The target was a large polyvalent protein associated domain-containing protein from Parapedobacter, possibly a single domain of it: MEKSEDTFEIRLAGRLMDKPVLIRPEQTTDGIPVYHCLLEGRSISQLRQEPSGEWTQIWGDFPPEIIRQLGESIMQHMG

The starting design was an 87-residue minibinder: SLSPNERAVLRLIEKAEPYAYDFLLFVAENVGTAEALQKRRDELIEKFMNMLRYHAKHDGLELTPELEELARRRIEETFEKVIREMQ

This is the structural model for those sequences.
């Protein structure tokens, strides 16, 4: 466990992102994590799964298709 | 003299500022010029404010008008910092 236990890598399908998106979970005071999405070391989005199961982009410019892919990959990694 | 709510909101703002800076640098790199970034200024500031409102709501914190104005000033300063760095 030499790498950060909290950070993991997701590769998006398609042409928009040739580089991996690193996901860093952050625990929050309400107990529901926020997922920081990093591209080349910069935090470019924040995602959270709502109680309904839908993924909300709290901050960022990812289109809905990318948000869905990230959410599915996060759930697959966590599950 | 700060209430527990004010202290918590200030902490939230301080925590959010590095993420805002990183995001603004990313946008700046994509648009390429300070002029192009300026065209998105109001949009990006409002995105920051909406992000703070989201987190405050989920943390049970109240964003008073005074705290919203403070947060707006902080993100405006961050935006201007990025503009200066592009020039």
């Amino acid at each position: 466990m030499e790498k950060s236990e909290d950070t993991f890598e997701i590769r998006l399908a398609g042409r928009l992102m040739d580089k991996p998106v690193l996901i860093r979970p952050e625990q929050t005071t309400d107990g529901i994590p926020v997922y920081h999405c990093l591209l080349e070391g910069r935090s470019i989005s924040q995602l959270r799964q709502e109680p309904s199961g839908e993924w909300t982009q709290i901050w960022g410019d990812f289109p809905p298709e990318i948000i869905r892919q990230l959410g599915e990959s996060i759930m697959q990694h966590m599950g | 003299s700060l209430s527990p709510n004010e202290r918590a909101v200030l902490r939230l703002i301080e925590k959010a500022e590095p993420y805002a800076y990183d995001f603004l640098l990313f946008v700046a790199e994509n648009v390429g010029t300070a002029e192009a970034l300026q065209k998105r200024r109001d949009e990006l500031i409002e995105k920051f404010m909406n992000m703070l409102r989201y987190h405050a709501k989920h943390d049970g914190l109240e964003l008073t008008p005074e705290l919203e104005e403070l947060a707006r000033r902080r993100i405006e300063e961050t935006f201007e910092k990025v503009i200066r760095e592009m020039q």

The site lay across the target's strands and adjoining loops. It offered a nonpolar surface, including Leu39, Ile44, Ile58 and Trp59, alongside charged residues such as Arg42, Arg48 and Asp61. The binder met it with two helices: helix 1 presented Tyr19, Phe23 and Phe26, and helix 2 presented Phe48, Met51 and Tyr54.

All structures and effects on binding described here were computed, not measured. Each mutant was made from, and compared with, the best design so far, called the template.

## Mutant 1: Tyr54Arg

The Tyr54Arg mutant was predicted to bind less strongly than the template. Binder Tyr54 had rested against target Arg48 and Ile58 and hydrogen-bonded to target Glu50. The mutant could not be placed reliably, but exchanging a ring for a positive charge beside a target arginine was a plausible cause.

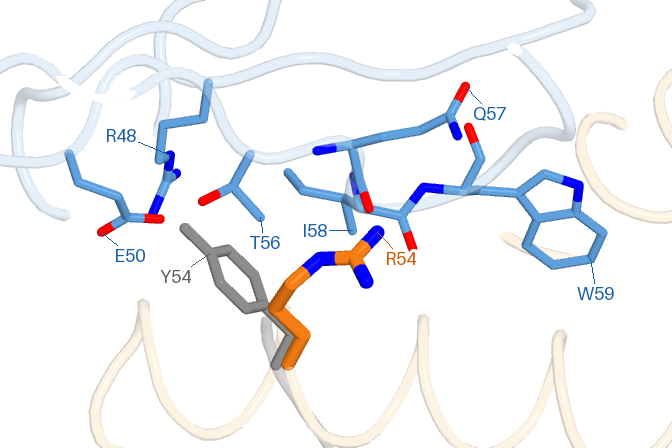
Tyr54Arg overlaid on the template's pose near target Arg48, Glu50 and Ile58, with the old side chain gray, the new one orange and target residues blue. Throughout, dashed lines are the polar contacts of just the one model drawn; the text goes by what most predictions agree on, which may be fewer bonds.

## Mutant 2: Leu25Ile/Phe26Arg

For Leu25Ile/Phe26Arg, predicted affinity was lower than the template's. On binder helix 1, Leu25 had only grazed target Arg42, whereas Phe26 had covered target Leu39 and Ile44. No dependable pose emerged. Arginine probably suited that nonpolar patch poorly, although the two edits were not separated.

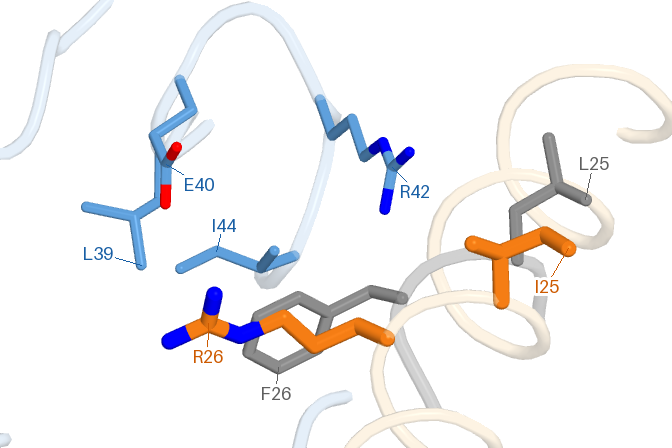
Leu25Ile/Phe26Arg beside target Leu39, Arg42 and Ile44.

## Mutant 3: Lys47Ala

Given Lys47Ala, the model expected diminished binding. Lys47, on binder helix 2, had formed a salt bridge with target Asp61. Alanine removed both the charge and most of the side chain, and with the pose uncertain, either loss could have been responsible.

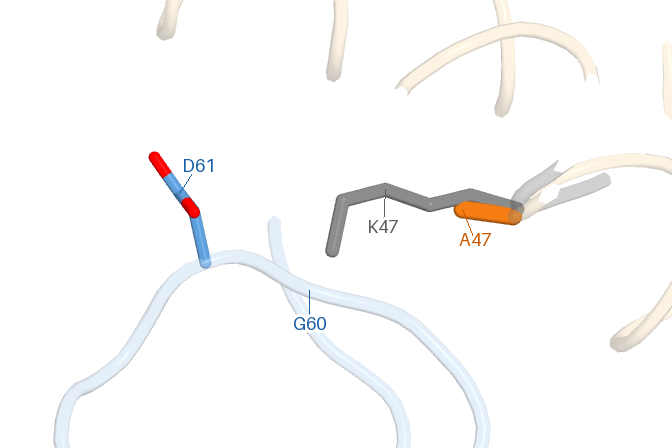
Lys47Ala beside target Gly60 and Asp61.

## Mutant 4: Tyr54Phe

Tyr54Phe was expected to strengthen the complex greatly, and this mutant became the template. Removing the hydroxyl cost the hydrogen bond to target Glu50, but the ring stayed against target Arg48 and Ile58 and now also reached Thr28 and Val34. A fully nonpolar ring apparently settled better among these side chains.

Elsewhere, binder His58 gained packing against target Thr28 and hydrogen bonds with target Asp30. Binder Lys15 and Lys47 lost their salt bridges to target Glu26 and Asp61, respectively, and binder Asp22 lost its hydrogen bond to the backbone of target Ser43.

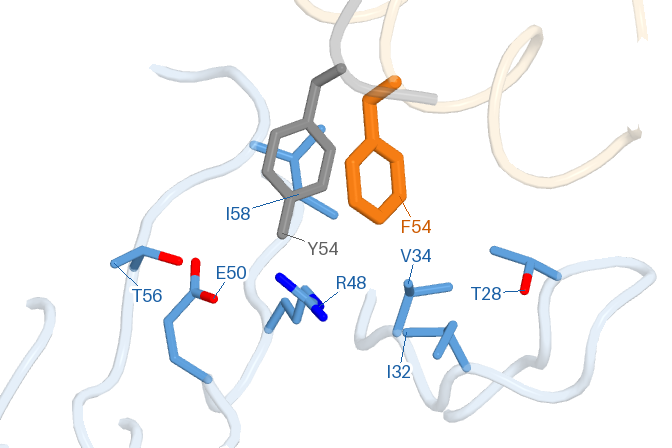
Tyr54Phe among target Thr28, Val34, Arg48, Glu50 and Ile58.

## Mutant 5: Phe23Asn/Phe54Leu

If Phe23Asn/Phe54Leu were made, the model predicted, binding would be severely compromised. Binder Phe23 had lain across target Trp59, Gly60 and Asp61, while binder Phe54 had occupied the patch around target Val34. The mutant had no reliable pose. Both replacements lacked a broad aromatic face, so lost packing at either position was a likely cause.

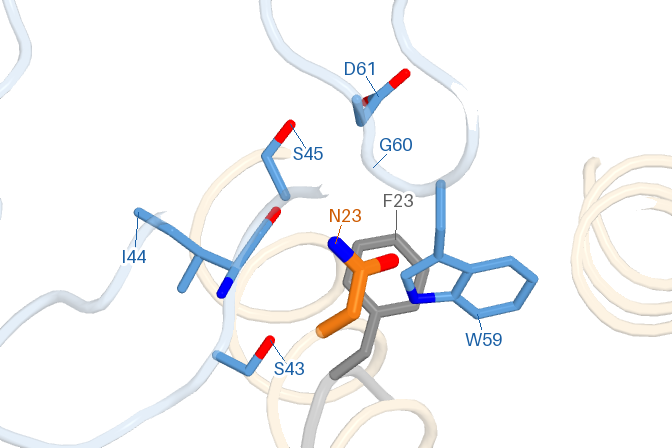
Phe23Asn near target Ile44, Trp59, Gly60 and Asp61.

## Mutant 6: Phe23Ser/Arg40Ile

The Phe23Ser/Arg40Ile mutant was predicted to bind far less strongly than the template. Serine removed the ring beside target Trp59, and isoleucine removed the helix 2 charge that had paired with target Asp61. The binder's placement became uncertain, and the two losses could not be weighed separately.

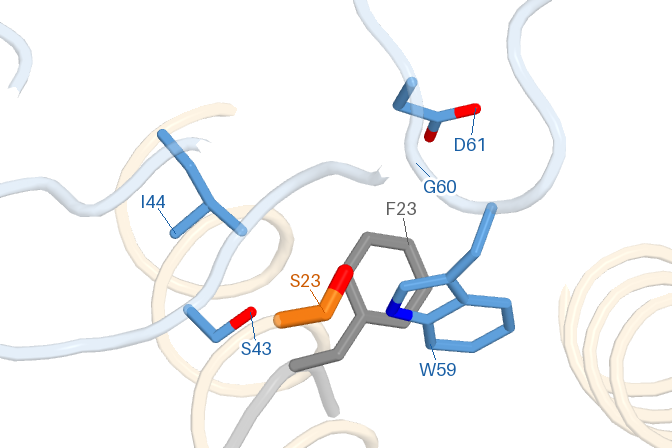
Phe23Ser beside target Ile44, Trp59 and Asp61.

## Mutant 7: Tyr19Ala

For Tyr19Ala, computed affinity was far lower. Binder Tyr19 had leaned on target His36, Ser43 and Trp59. No trustworthy pose was found, but alanine's methyl group was presumably too short to span that surface.

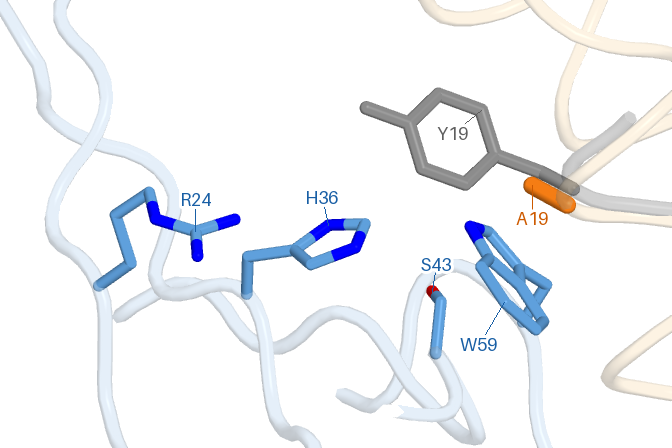
Tyr19Ala near target His36, Ser43 and Trp59.

## Mutant 8: Glu35Lys/His58Arg

Given Glu35Lys/His58Arg, both on helix 2, the model expected weaker binding. Binder position 35 made no lasting target contact with either side chain. Binder His58 had fitted against target Thr28, Asp30 and Ile32, hydrogen-bonding to Asp30. Arginine gained a salt bridge to target Glu26 but gave up Ile32 and those hydrogen bonds.

Binder Lys47 came onto target Trp59 as binder Tyr19 left it, and binder Asp59 lost its hydrogen bond to target Thr29. The new charge pair seemingly did not compensate for a poorer fit at the loop, though Glu35Lys may also have contributed.

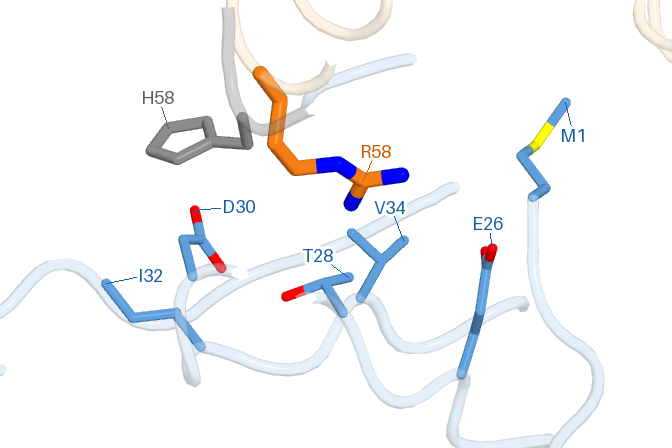
His58Arg near target Glu26, Thr28, Asp30 and Ile32.

## Mutant 9: Phe48Lys

Phe48Lys was expected to weaken the complex greatly. Phe48, on binder helix 2, had sat against target Trp59. The mutant could not be positioned with confidence; a flexible, charged lysine was probably a poor substitute where a ring had helped shield the tryptophan from water.

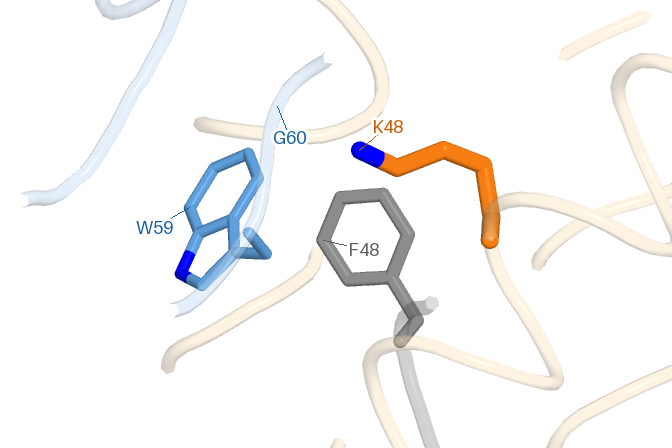
Phe48Lys beside target Trp59 and Gly60.

## Mutant 10: Arg40Lys/His55Asn

With Arg40Lys/His55Asn, binding was predicted to suffer badly. On binder helix 2, Arg40 had paired with target Asp61, and His55 had hydrogen-bonded to target Gln46. Lysine kept the charge and asparagine the ability to hydrogen-bond, yet no reliable pose resulted. Reach and geometry may have mattered at one or both positions.

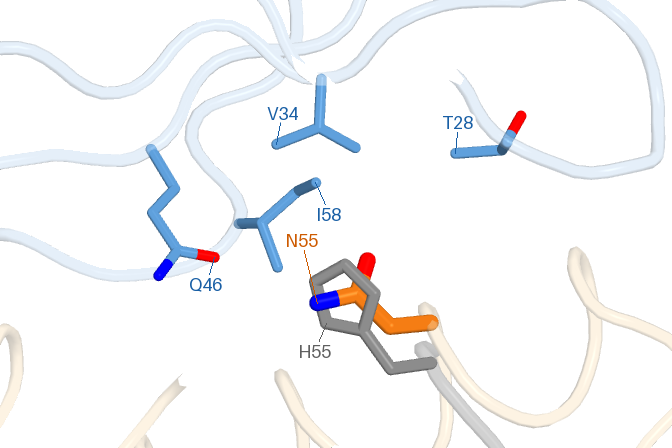
His55Asn near target Val34, Gln46 and Ile58.

## Mutant 11: Glu17Leu/Tyr19Met

The Glu17Leu/Tyr19Met mutant was predicted to bind far more strongly, and both helix 1 edits joined Tyr54Phe in the template. Binder position 17 had no persistent target contact before or after. Binder Met19 kept target Ser43 and Trp59 but released His36, while binder Ala20 and Lys47 gained packing against target Trp59.

Methionine, longer than alanine and more flexible than tyrosine, may have let the helices close around the tryptophan. Leucine may have helped within the binder itself, so neither edit could be credited alone.

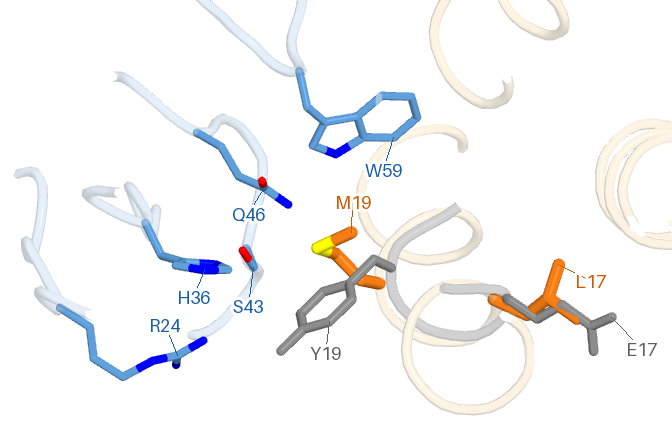
Glu17Leu/Tyr19Met with target His36, Ser43 and Trp59.

## Mutant 12: Phe23Ser/Phe54His

For Phe23Ser/Phe54His, predicted affinity was far below the new template's. Binder Ser23 hydrogen-bonded to target Trp59 and the Ile44 backbone but no longer covered Gly60 and Asp61. Binder His54 retained target Arg48 and Ile58 but lost Thr28 and Val34.

Binder His58 also lost its packing on target Thr28 and Ile32 and its backbone hydrogen bond to Asp30. New contacts, including a salt bridge from binder Lys47 to target Asp61, apparently could not make up for these losses.

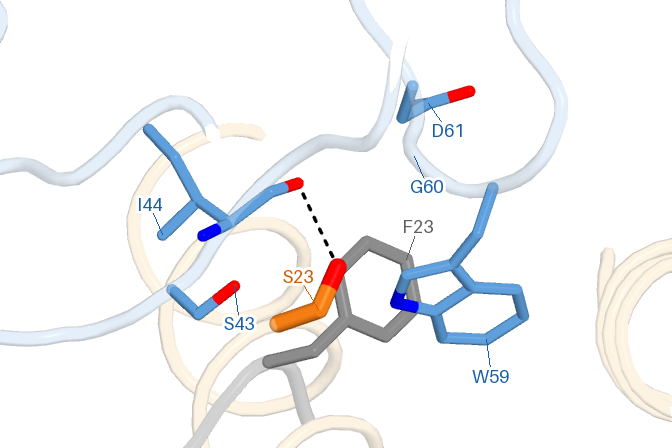
Phe23Ser with target Ile44, Trp59, Gly60 and Asp61.

## Mutant 13: Arg40Leu/His58Asn

Given Arg40Leu/His58Asn, the model expected sharply diminished binding. Binder Leu40 lost the salt bridge to target Asp61. Binder Asn58 exchanged histidine's contacts for a backbone hydrogen bond to target Thr29, while binder Asp59 lost part of its hold on that threonine. Binder Lys47 regained target Asp61 but lost a hydrogen bond to the target's Gly60 backbone. Either edit could have driven the decline.

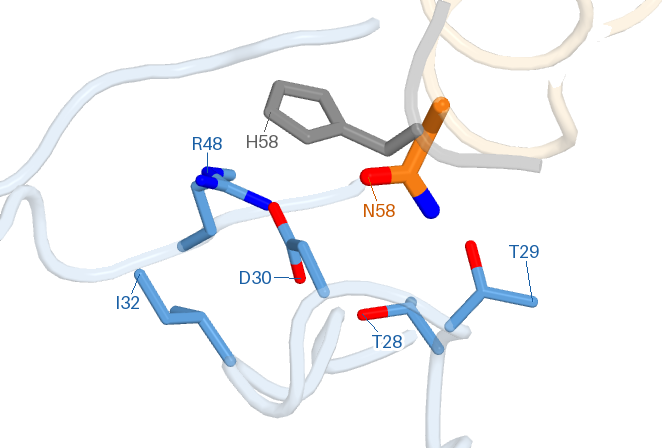
His58Asn beside target Thr28, Thr29, Asp30 and Ile32.

## Mutant 14: Phe26Leu

Phe26Leu was expected to weaken the complex greatly. Binder Leu26 still touched target Ile44 but no longer reached Leu39. The salt bridge from binder Glu29 to target Arg42 disappeared, and binder His58 lost its packing on target Thr28 and its backbone bond to Asp30, gaining one to Thr29. Nonpolar character alone seemed insufficient without the ring's reach.

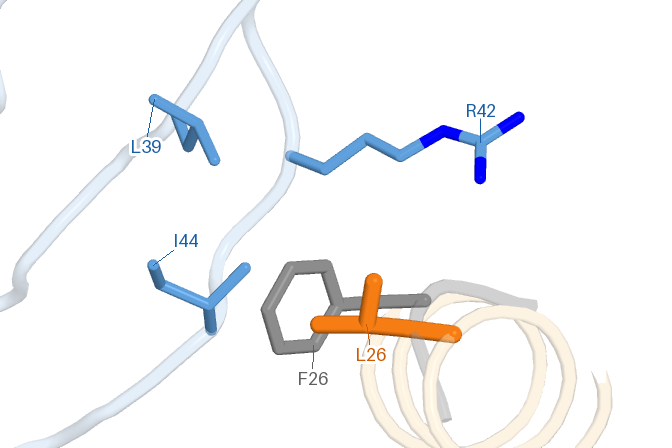
Phe26Leu beside target Leu39, Arg42 and Ile44.

## Mutant 15: His58Arg

If His58Arg were made alone, the model predicted, binding would be greatly impaired. This time the arginine formed a salt bridge with target Asp30 and a backbone hydrogen bond to Thr29, but it lost target Thr28 and Ile32 and approached the positive Arg48. Binder Asp59 also let go of target Thr29. As in mutant 8, arginine seemed to disturb the fit at the loop, here perhaps with added repulsion.

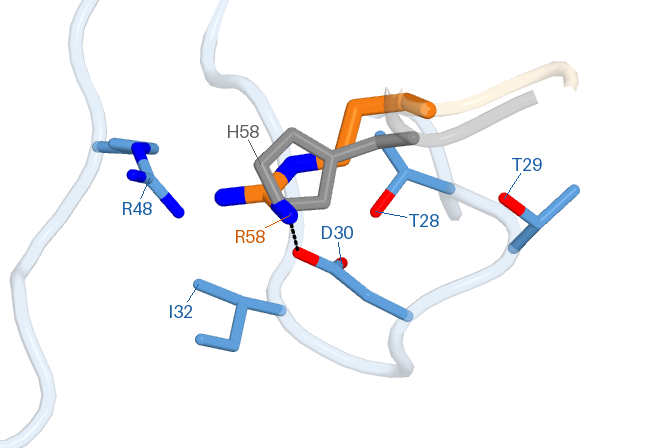
His58Arg near target Thr29, Asp30 and Arg48.

## Mutant 16: Val27Leu

The Val27Leu mutant was predicted to bind about as strongly as the template, and the edit was not kept. Val27, on binder helix 1, had only brushed target Asp61, whereas leucine rested against it. Extra nonpolar contact with a charged loop residue presumably offered little.

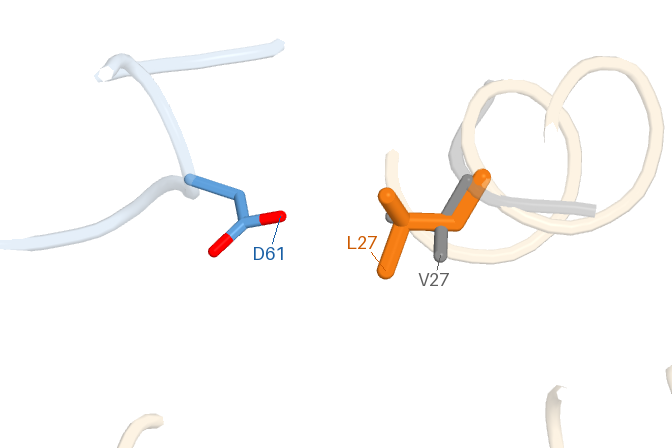
Val27Leu beside target Asp61.

## What the predictions favored

The best design, predicted to bind far better than the start, was Glu17Leu/Tyr19Met/Tyr54Phe: SLSPNERAVLRLIEKALPMAYDFLLFVAENVGTAEALQKRRDELIEKFMNMLRFHAKHDGLELTPELEELARRRIEETFEKVIREMQ

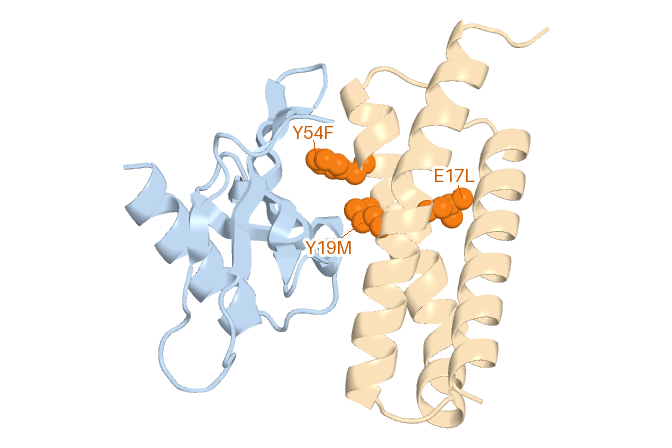
The final complex, with the target pale blue, the binder pale orange and the side chains that differ from the start as orange spheres.

The predictions favored nonpolar packing around target Trp59, supplied by binder Met19, Ala20, Phe23, Phe48 and Met51, although Met19 was tested only together with Leu17. They also favored phenylalanine at binder position 26, spanning target Leu39 and Ile44, and at position 54, against target Thr28, Val34, Arg48 and Ile58. At binder position 58, histidine best fitted the target's Asp30 loop. Binder Arg40 and His55 appeared worth keeping as polar partners for target Asp61 and Gln46, though neither was edited alone.

The changes to avoid were putting charges in place of the interface rings, trimming those rings to small or polar side chains, and trading a close fit for an extra salt bridge or hydrogen bond.